Q: Which surface of the target does this minibinder cover? The target is a response regulatory domain-containing protein from the Telluria group.

Target: MNQINARVLLVDDNKDAVDMVSQFLFIQRIDRRVAYNGASAVALLAEWPADIVLLDIEMPGMDGYETAIAMHALPRCAELPIVAWTGWDDPGSREAMARAHMVSRLTKPVAMAELLAMVSRFSSGDPTR

Starting binder: EEAEEEEGDEDEMRRRFRRLMKRLRKVARLVERDELNGEELEELREELSEEVDEVWAWFWRRR

A: The binder's two helices cover a largely hydrophobic helical face, including the target's Met20, Phe24, Phe26 and Ile27, and the neighboring stretch from Lys108 to Met112. The target's Asp16 and Arg29 sit at opposite ends of that face. All structures and outcomes here are computed, so real binding may differ.

Q: Take alanine in place of Met21, lysine in place of Glu42, tyrosine in place of Arg45 and tyrosine in place of Phe59. Glu42 has no steady contact, Met21 touches the target's Met20, Arg45 bonds to its Ile27 and Gln28 backbone, and Phe59 covers its Asp16, Ala17 and Met20. Gain, loss or no change?

A: A large predicted loss. Tyr59 hydrogen-bonds to the target's Asn14 and Asp16 but leaves Met20, as does the binder's Ala21. Uncovering that hydrophobic side chain probably costs more than the new bonds repay.

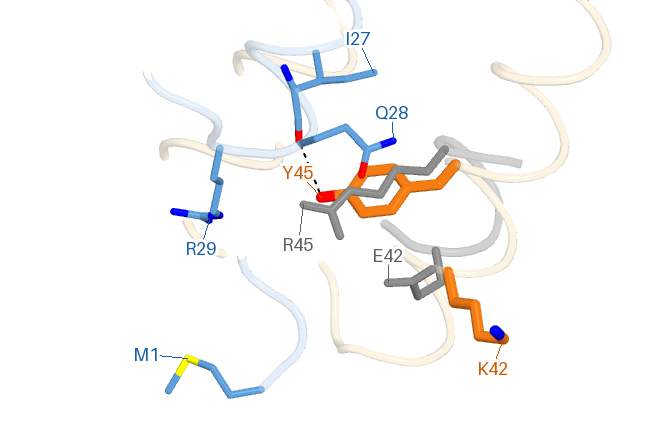
Tyrosine at 45 and lysine at 42 are shown with the target's Ile27, Gln28 and Arg29, with old side chains gray, new ones orange and target residues blue. Dashes in these pictures mark polar contacts in a single prediction; the discussion ignores those that don't recur across predictions.

Q: The next mutant has phenylalanine in place of Leu24, leucine in place of Ala28, arginine in place of Ala57 and tyrosine in place of Trp60. The originals touch, respectively, the target's Gln23 and Ile27, Phe26, Pro109, and Lys108 and Pro109. Does this do anything to binding?

A: Yes, it is predicted to weaken it greatly. Tyr60 hydrogen-bonds to the target's Asp12 and Lys108, but the binder's Val31 and Leu48 lose their packing. The bulkier residues at 24 and 28 may push the helices out of position.

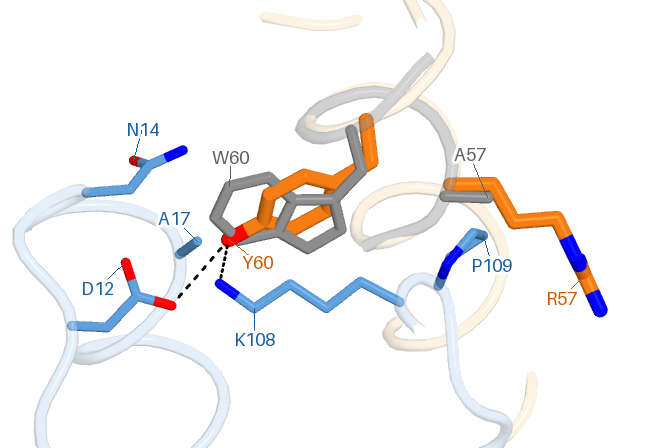
Tyrosine at 60 and arginine at 57 appear with the target's Asp12, Lys108 and Pro109.

Q: Does the binder stick better with leucine in place of Phe17, methionine in place of Leu41, proline in place of Leu48 and tyrosine in place of Ser49? Phe17 rests on the target's Asp16 and Met20, Leu41 grazes its Ile27 and Arg29, and both others touch its Phe24.

A: No, predicted binding is far worse. Tyr49 reaches additional hydrophobic surface, but Pro48 loses contact and the binder's Arg45 loses its backbone bonds. Proline lacks the amide hydrogen a helix needs, so distortion is a likely cause.

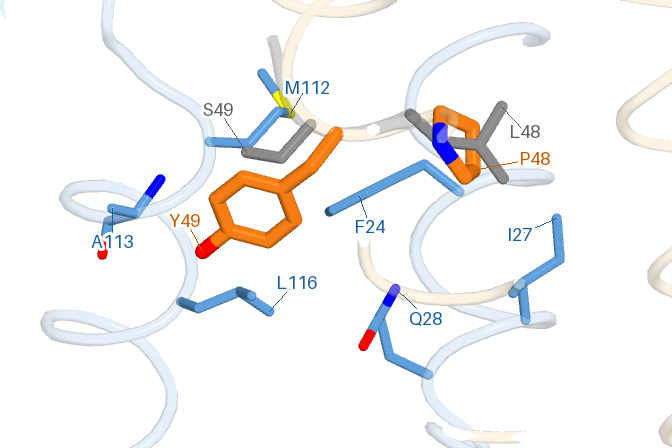
Tyrosine at 49 and proline at 48 appear with the target's Phe24, Met112 and Leu116.

Q: Consider alanine in place of Val31, glutamate in place of Asp34, phenylalanine in place of Leu48 and methionine in place of Val52. Val31 touches the target's Ile27 and Arg29, Asp34 forms a salt bridge with Arg29, Leu48 meets Phe24, and Val52 meets Met20, Phe24 and Met112. Gain, loss or no change?

A: A large predicted loss, with no reliable placement of the binder. Crowding around the target's Phe24 is conceivable, but there are no trustworthy contacts to check.

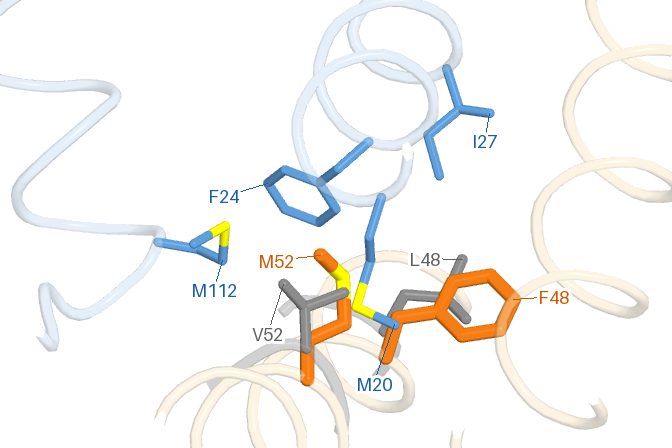
Methionine at 52 and phenylalanine at 48 appear with the target's Met20, Phe24 and Met112.

Q: Is binding affected by tyrosine in place of Leu24, arginine in place of Asp34, threonine in place of Phe59 and arginine in place of Trp60? The originals span the target's face, touching Ile27, Arg29, Met20 and Lys108 respectively.

A: Yes, it is expected to be much weaker, and the binding arrangement is again uncertain. Placing arginines near the target's Arg29 and Lys108 could cause repulsion, though that is conjecture.

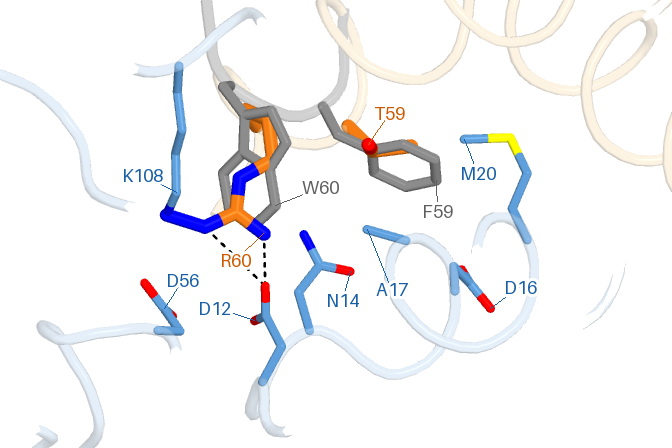
Arginine at 60 and threonine at 59 appear with the target's Asp16, Met20 and Lys108.

Q: Would tyrosine in place of Phe17, glutamine in place of Arg45 and alanine in place of Trp60 improve the grip? The originals touch the target's Asp16 and Met20, Ile27 and Gln28, and Lys108 and Pro109, respectively.

A: No, predicted binding stays roughly where it was. Tyr17 adds a hydrogen bond to the target's Asp16 backbone, Gln45 keeps the one to Ile27, and Ala60 still touches Pro109. The large ring at 60 seems dispensable.

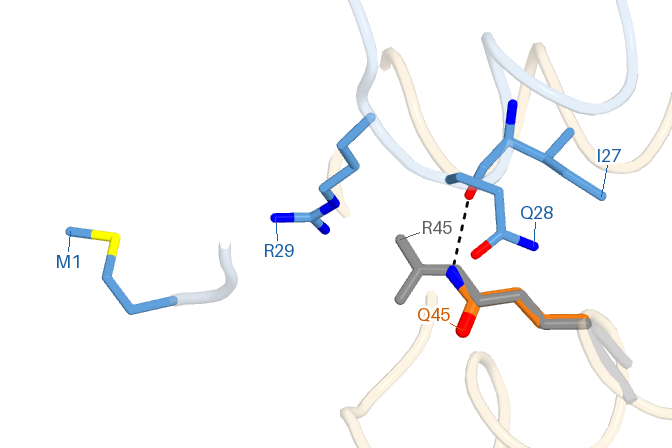
Glutamine at 45 appears with the target's Ile27, Gln28 and Arg29.

Q: Now leucine in place of Val31, glutamate in place of Asp53 and tyrosine in place of Phe59. Val31 lies against the target's Ile27 and Arg29, Asp53 bonds to its Met112 backbone, and Phe59 covers its Met20. Gain, loss or no change?

A: A predicted loss. Glu53 keeps the bond, but Tyr59 again leaves the target's Met20, Leu31 leaves Arg29, and the binder's Asp34 loses its salt bridge. Either end of the interface could be responsible.

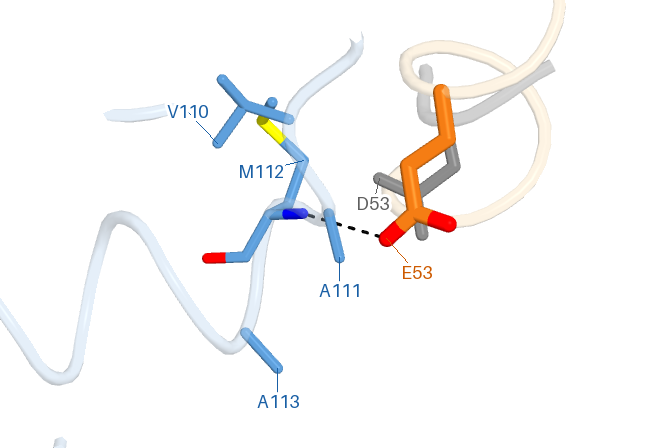
Glutamate at 53 appears with the target's Ala111 and Met112.

Q: Does anything come of valine in place of Ala28, methionine in place of Val31, phenylalanine in place of Arg45 and methionine in place of Ser49? The originals touch the target's Phe26, Ile27 and Arg29, Ile27 and Gln28, and Phe24, respectively.

A: Yes, predicted binding weakens. Hydrophobic contact spreads, but Phe45 cannot hydrogen-bond to the target's backbone and the binder's Asp34 loses its salt bridge. The extra packing apparently fails to compensate.

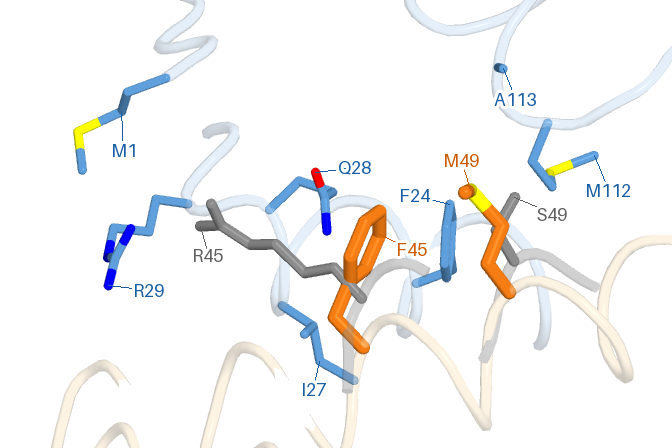
Phenylalanine at 45 and methionine at 49 appear with the target's Phe24, Gln28 and Met112.

Q: Is binding tighter with tyrosine in place of Ala28, tryptophan in place of Val31 and phenylalanine in place of Trp56? Ala28 touches the target's Phe26 and Val31 its Ile27 and Arg29, while Trp56 nestles among its Met20, Val21, Trp85 and Met112 and bonds to the Val110 backbone.

A: No, it is predicted to be worse. Phe56 retains most of the packing without the bond. Trp31 leaves the target's Ile27 and the salt bridge to Arg29 disappears, suggesting that large rings fit poorly at that end.

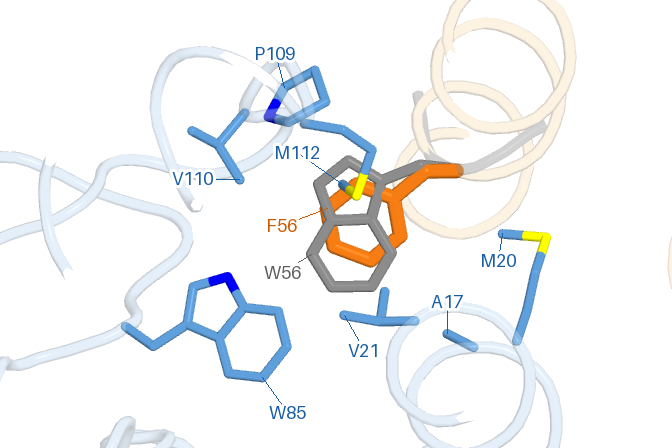
Phenylalanine at 56 appears with the target's Met20, Trp85, Val110 and Met112.

Q: Take phenylalanine in place of Met21, phenylalanine in place of Arg25 and glutamine in place of Ala57. Met21 touches the target's Met20, Arg25 brushes its Gln23, and Ala57 meets its Pro109. Gain, loss or no change?

A: A loss, by prediction. Phe21 adds contact with the target's Asp19, while the binder's Trp60 slips off Pro109. These small shifts offer no clear explanation.

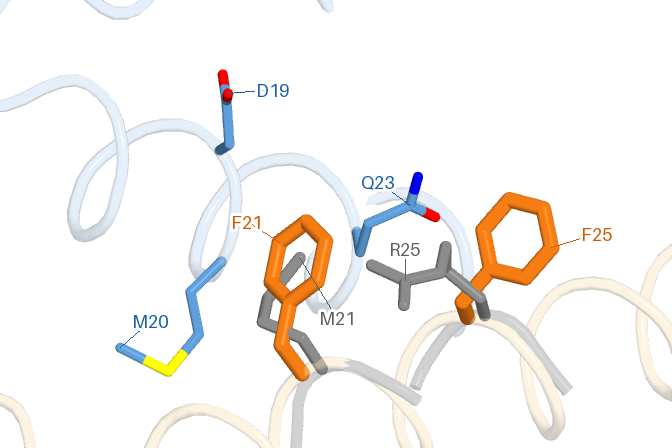
Phenylalanines at 21 and 25 appear with the target's Asp19, Met20 and Gln23.

Q: Does binding respond to glycine in place of Ala28, lysine in place of Glu32, asparagine in place of Asp53 and alanine in place of Trp56? Ala28 and Glu32 touch the target's Phe26, Asp53 bonds to its Met112 backbone, and Trp56 packs widely between its Met20 and Met112.

A: Yes, it is predicted to strengthen, and this mutant becomes the incumbent. Ala56 only grazes the target's Met20, while Asn53 keeps the backbone bond. The binder's Leu24 gains a backbone hydrogen bond to the target's Gln23 and packing on Phe24, and its Arg25 settles against Gln23. Smaller residues may let the helices sit closer, though no single mutation can take the credit.

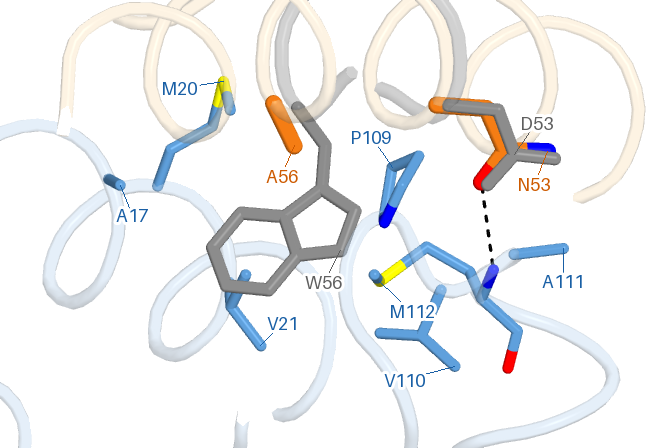
Alanine at 56 and asparagine at 53 appear with the target's Met20, Val110 and Met112.

Q: Does the new incumbent stick better with asparagine in place of Glu10, glutamine in place of Arg45 and glycine in place of Ser49? Glu10 has no steady contact, Arg45 bonds to the target's Ile27 backbone near Arg29, and Ser49 touches its Phe24.

A: No, predicted binding is about the same. Gln45 preserves the bond without the positive charge, and Gly49 only brushes the target's Phe24. Arginine itself seems unnecessary at 45.

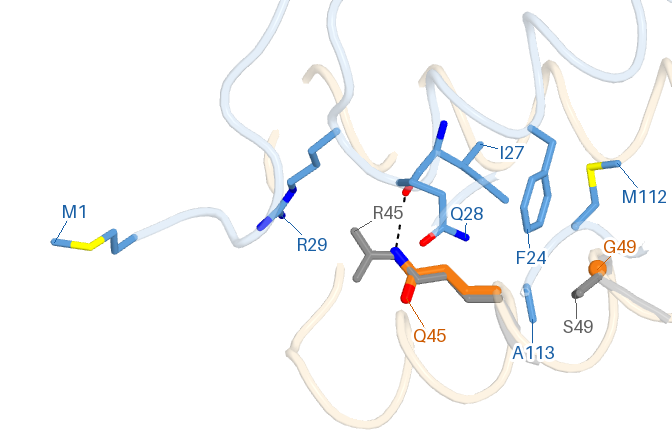
Glutamine at 45 and glycine at 49 appear with the target's Phe24, Ile27 and Arg29.

Q: Take glutamine in place of Arg45 and glycine in place of Ser49 again, beside the target's Ile27 and Phe24, with methionine in place of Ala56, which grazes its Met20. Gain, loss or no change?

A: No predicted change. Met56 packs against the target's Ala17, Met20 and Val21, so refilling that space appears to bring little.

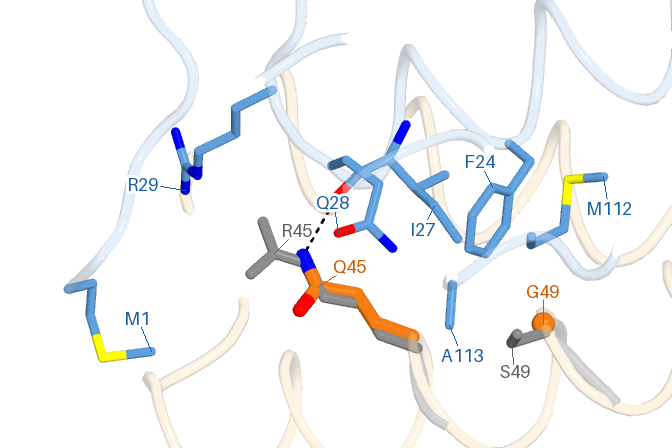
Glutamine at 45 and glycine at 49 appear with the target's Phe24, Gln28 and Met112.

Q: Do asparagine in place of Arg25, glutamate in place of Lys32 and lysine in place of Glu42 do anything? Arg25 touches the target's Gln23, Lys32 its Phe26, and Glu42 nothing consistently.

A: Not really, the prediction is neutral. Asn25 loosens on the target's Gln23, and Glu32 still touches Phe26. Charge at 32 probably matters little, since either side chain can lay its carbon stem against the ring.

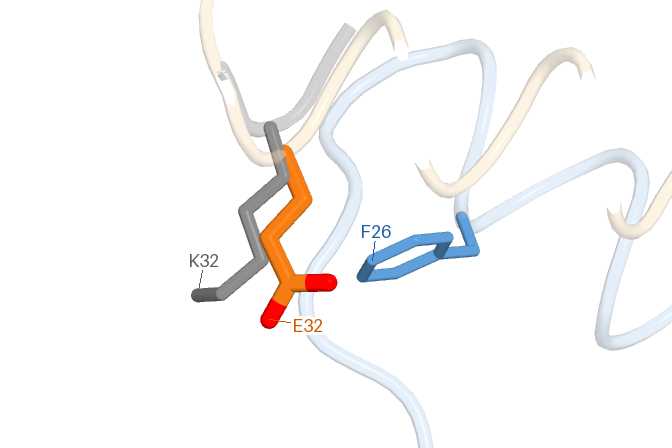
Glutamate at 32 appears with the target's Phe26.

Q: Would isoleucine in place of Leu24, alanine in place of Val31 and leucine in place of Asp34 help? Leu24 touches the target's Gln23, Phe24 and Ile27, Val31 its Ile27 and Arg29, and Asp34 pairs with that arginine.

A: No, predicted binding is far worse. Ile24 loses the target's Phe24 and the bond to Gln23, Ala31 scarcely reaches Arg29, and Leu34 cannot form a salt bridge. Neighboring contacts also go, suggesting that this end of the binder loosens.

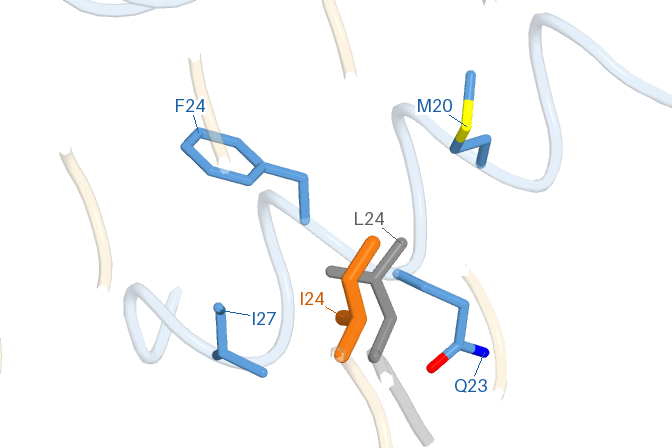
Isoleucine at 24 appears with the target's Gln23, Phe24 and Ile27.

Q: Consider tyrosine in place of Phe17, alanine in place of Glu43 and alanine in place of Trp60. Phe17 touches the target's Asp16 and Met20, Glu43 has no steady contact, and Trp60 now lies against its Trp85, Lys108, Pro109 and Val110. Gain, loss or no change?

A: A predicted gain, making this the incumbent. Tyr17 bonds to the target's Asp16 backbone while still covering Met20, and Ala60 touches Lys108 and Pro109. The new bond may help, but both mutations appeared in an earlier neutral mutant, so the surrounding sequence or the helix-favoring Ala43 may matter.

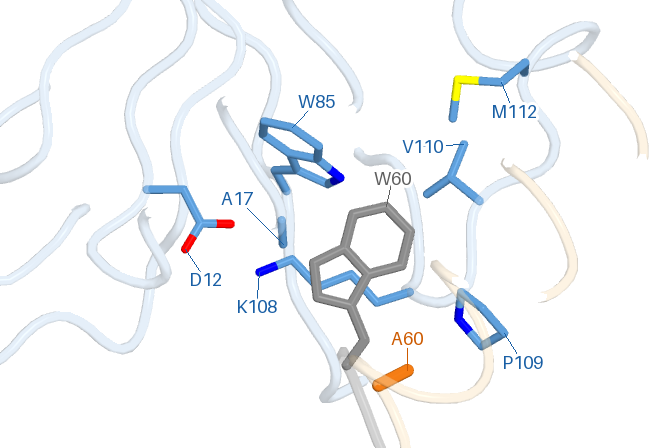
Alanine at 60 appears with the target's Trp85, Lys108 and Pro109.

Q: Is this incumbent affected by isoleucine in place of Val27, alanine in place of Leu41, methionine in place of Leu48 and glycine in place of Ala60? Val27 and Leu48 touch the target's Ile27, Leu41 skims it, and Ala60 meets its Lys108 and Pro109.

A: Yes, predicted binding weakens sharply. Positions 27 and 48 keep their contact, but Gly60 leaves the target's loop and the binder's Phe59 loses the target's Ala17 and Met20. Flexible glycine may fray the helix end.

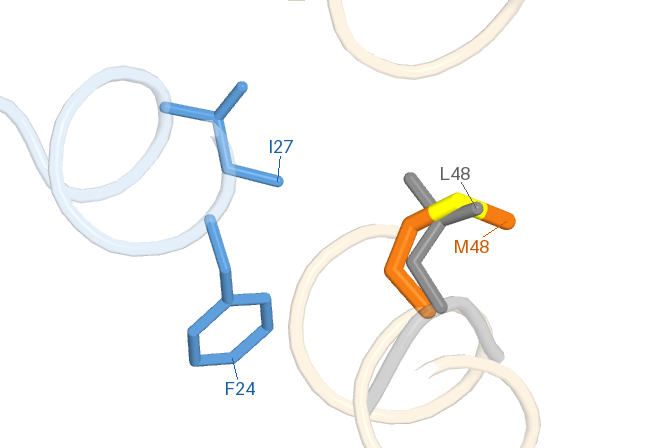
Methionine at 48 appears with the target's Phe24 and Ile27.

Q: Does it stick better with proline in place of Glu1, glutamine in place of Arg45 and glycine in place of Ser49? Glu1 has no steady contact, while the others touch the target's Ile27 and Phe24.

A: No, predicted binding holds level. Pro1 stays off the target, and Gln45 again keeps the backbone bond, which probably preserves the fit.

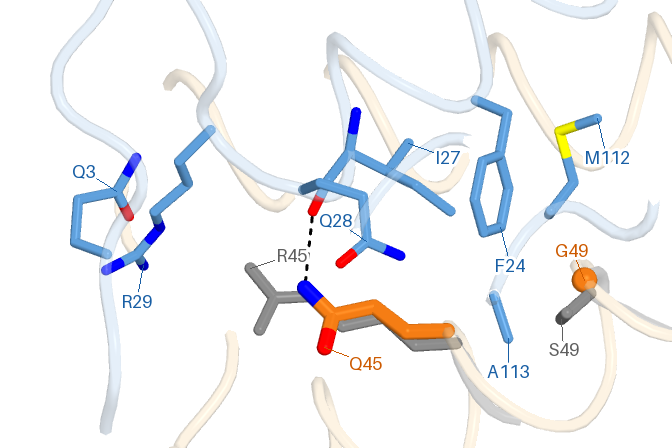
Glutamine at 45 and glycine at 49 appear with the target's Phe24, Ile27 and Gln28.

Q: And proline in place of Glu2, which also lacks steady contact, with glutamine in place of Arg45 and glycine in place of Ser49, beside the target's Ile27 and Phe24? Gain, loss or no change?

A: No change is expected. Pro2 stays clear of the target and the other two behave as before. A terminal loop presumably accepts proline more readily than a helix does.

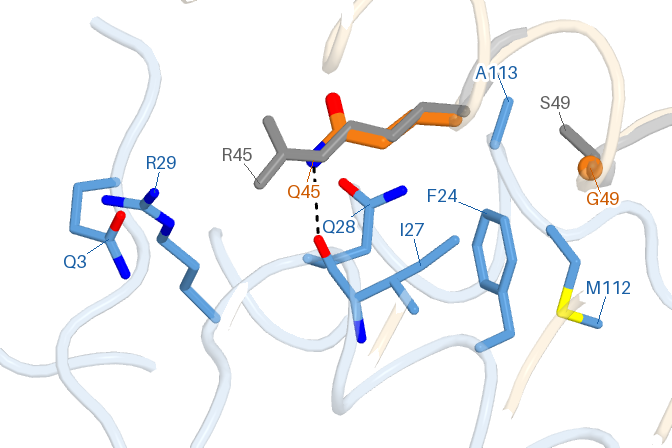
Glutamine at 45 and glycine at 49 appear with the target's Phe24, Ile27 and Met112.

Q: Which design comes out best overall?

A: The incumbent carrying Tyr17, Gly28, Lys32, Ala43, Asn53, Ala56 and Ala60. It is predicted to bind better than the start, with a confidently modelled interface.

Final binder: EEAEEEEGDEDEMRRRYRRLMKRLRKVGRLVKRDELNGEELEALREELSEEVNEVAAWFARRR

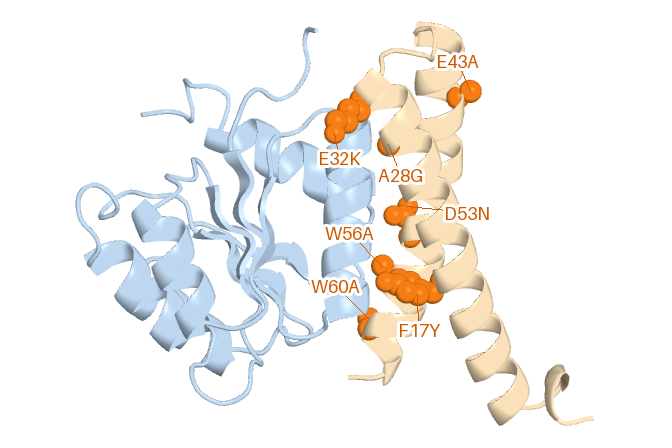
The final complex shows the target in pale blue, the binder in pale orange and the changed side chains as orange spheres.

Q: What does this target want from a binder?

A: The predictions favor hydrophobic cover for the target's Met20, Phe24 and Ile27, supplied by the binder's Tyr17, Leu20, Met21, Leu24, Val27, Val31, Leu48, Val52, Val55 and Phe59. Around that core, they favor aspartate at 34 opposite the target's Arg29, and side chains that hydrogen-bond to the target's backbone: tyrosine at 17, arginine or glutamine at 45, and asparagine at 53. Small residues suffice at 28, 56 and 60.

They disfavor bulk at 28 and 31, replacing Leu24 or Leu48, proline within a helix, glycine at 60, and anything that uncovers the target's Met20 or breaks the salt bridge. Since the mutations come in groups, each preference remains an inference.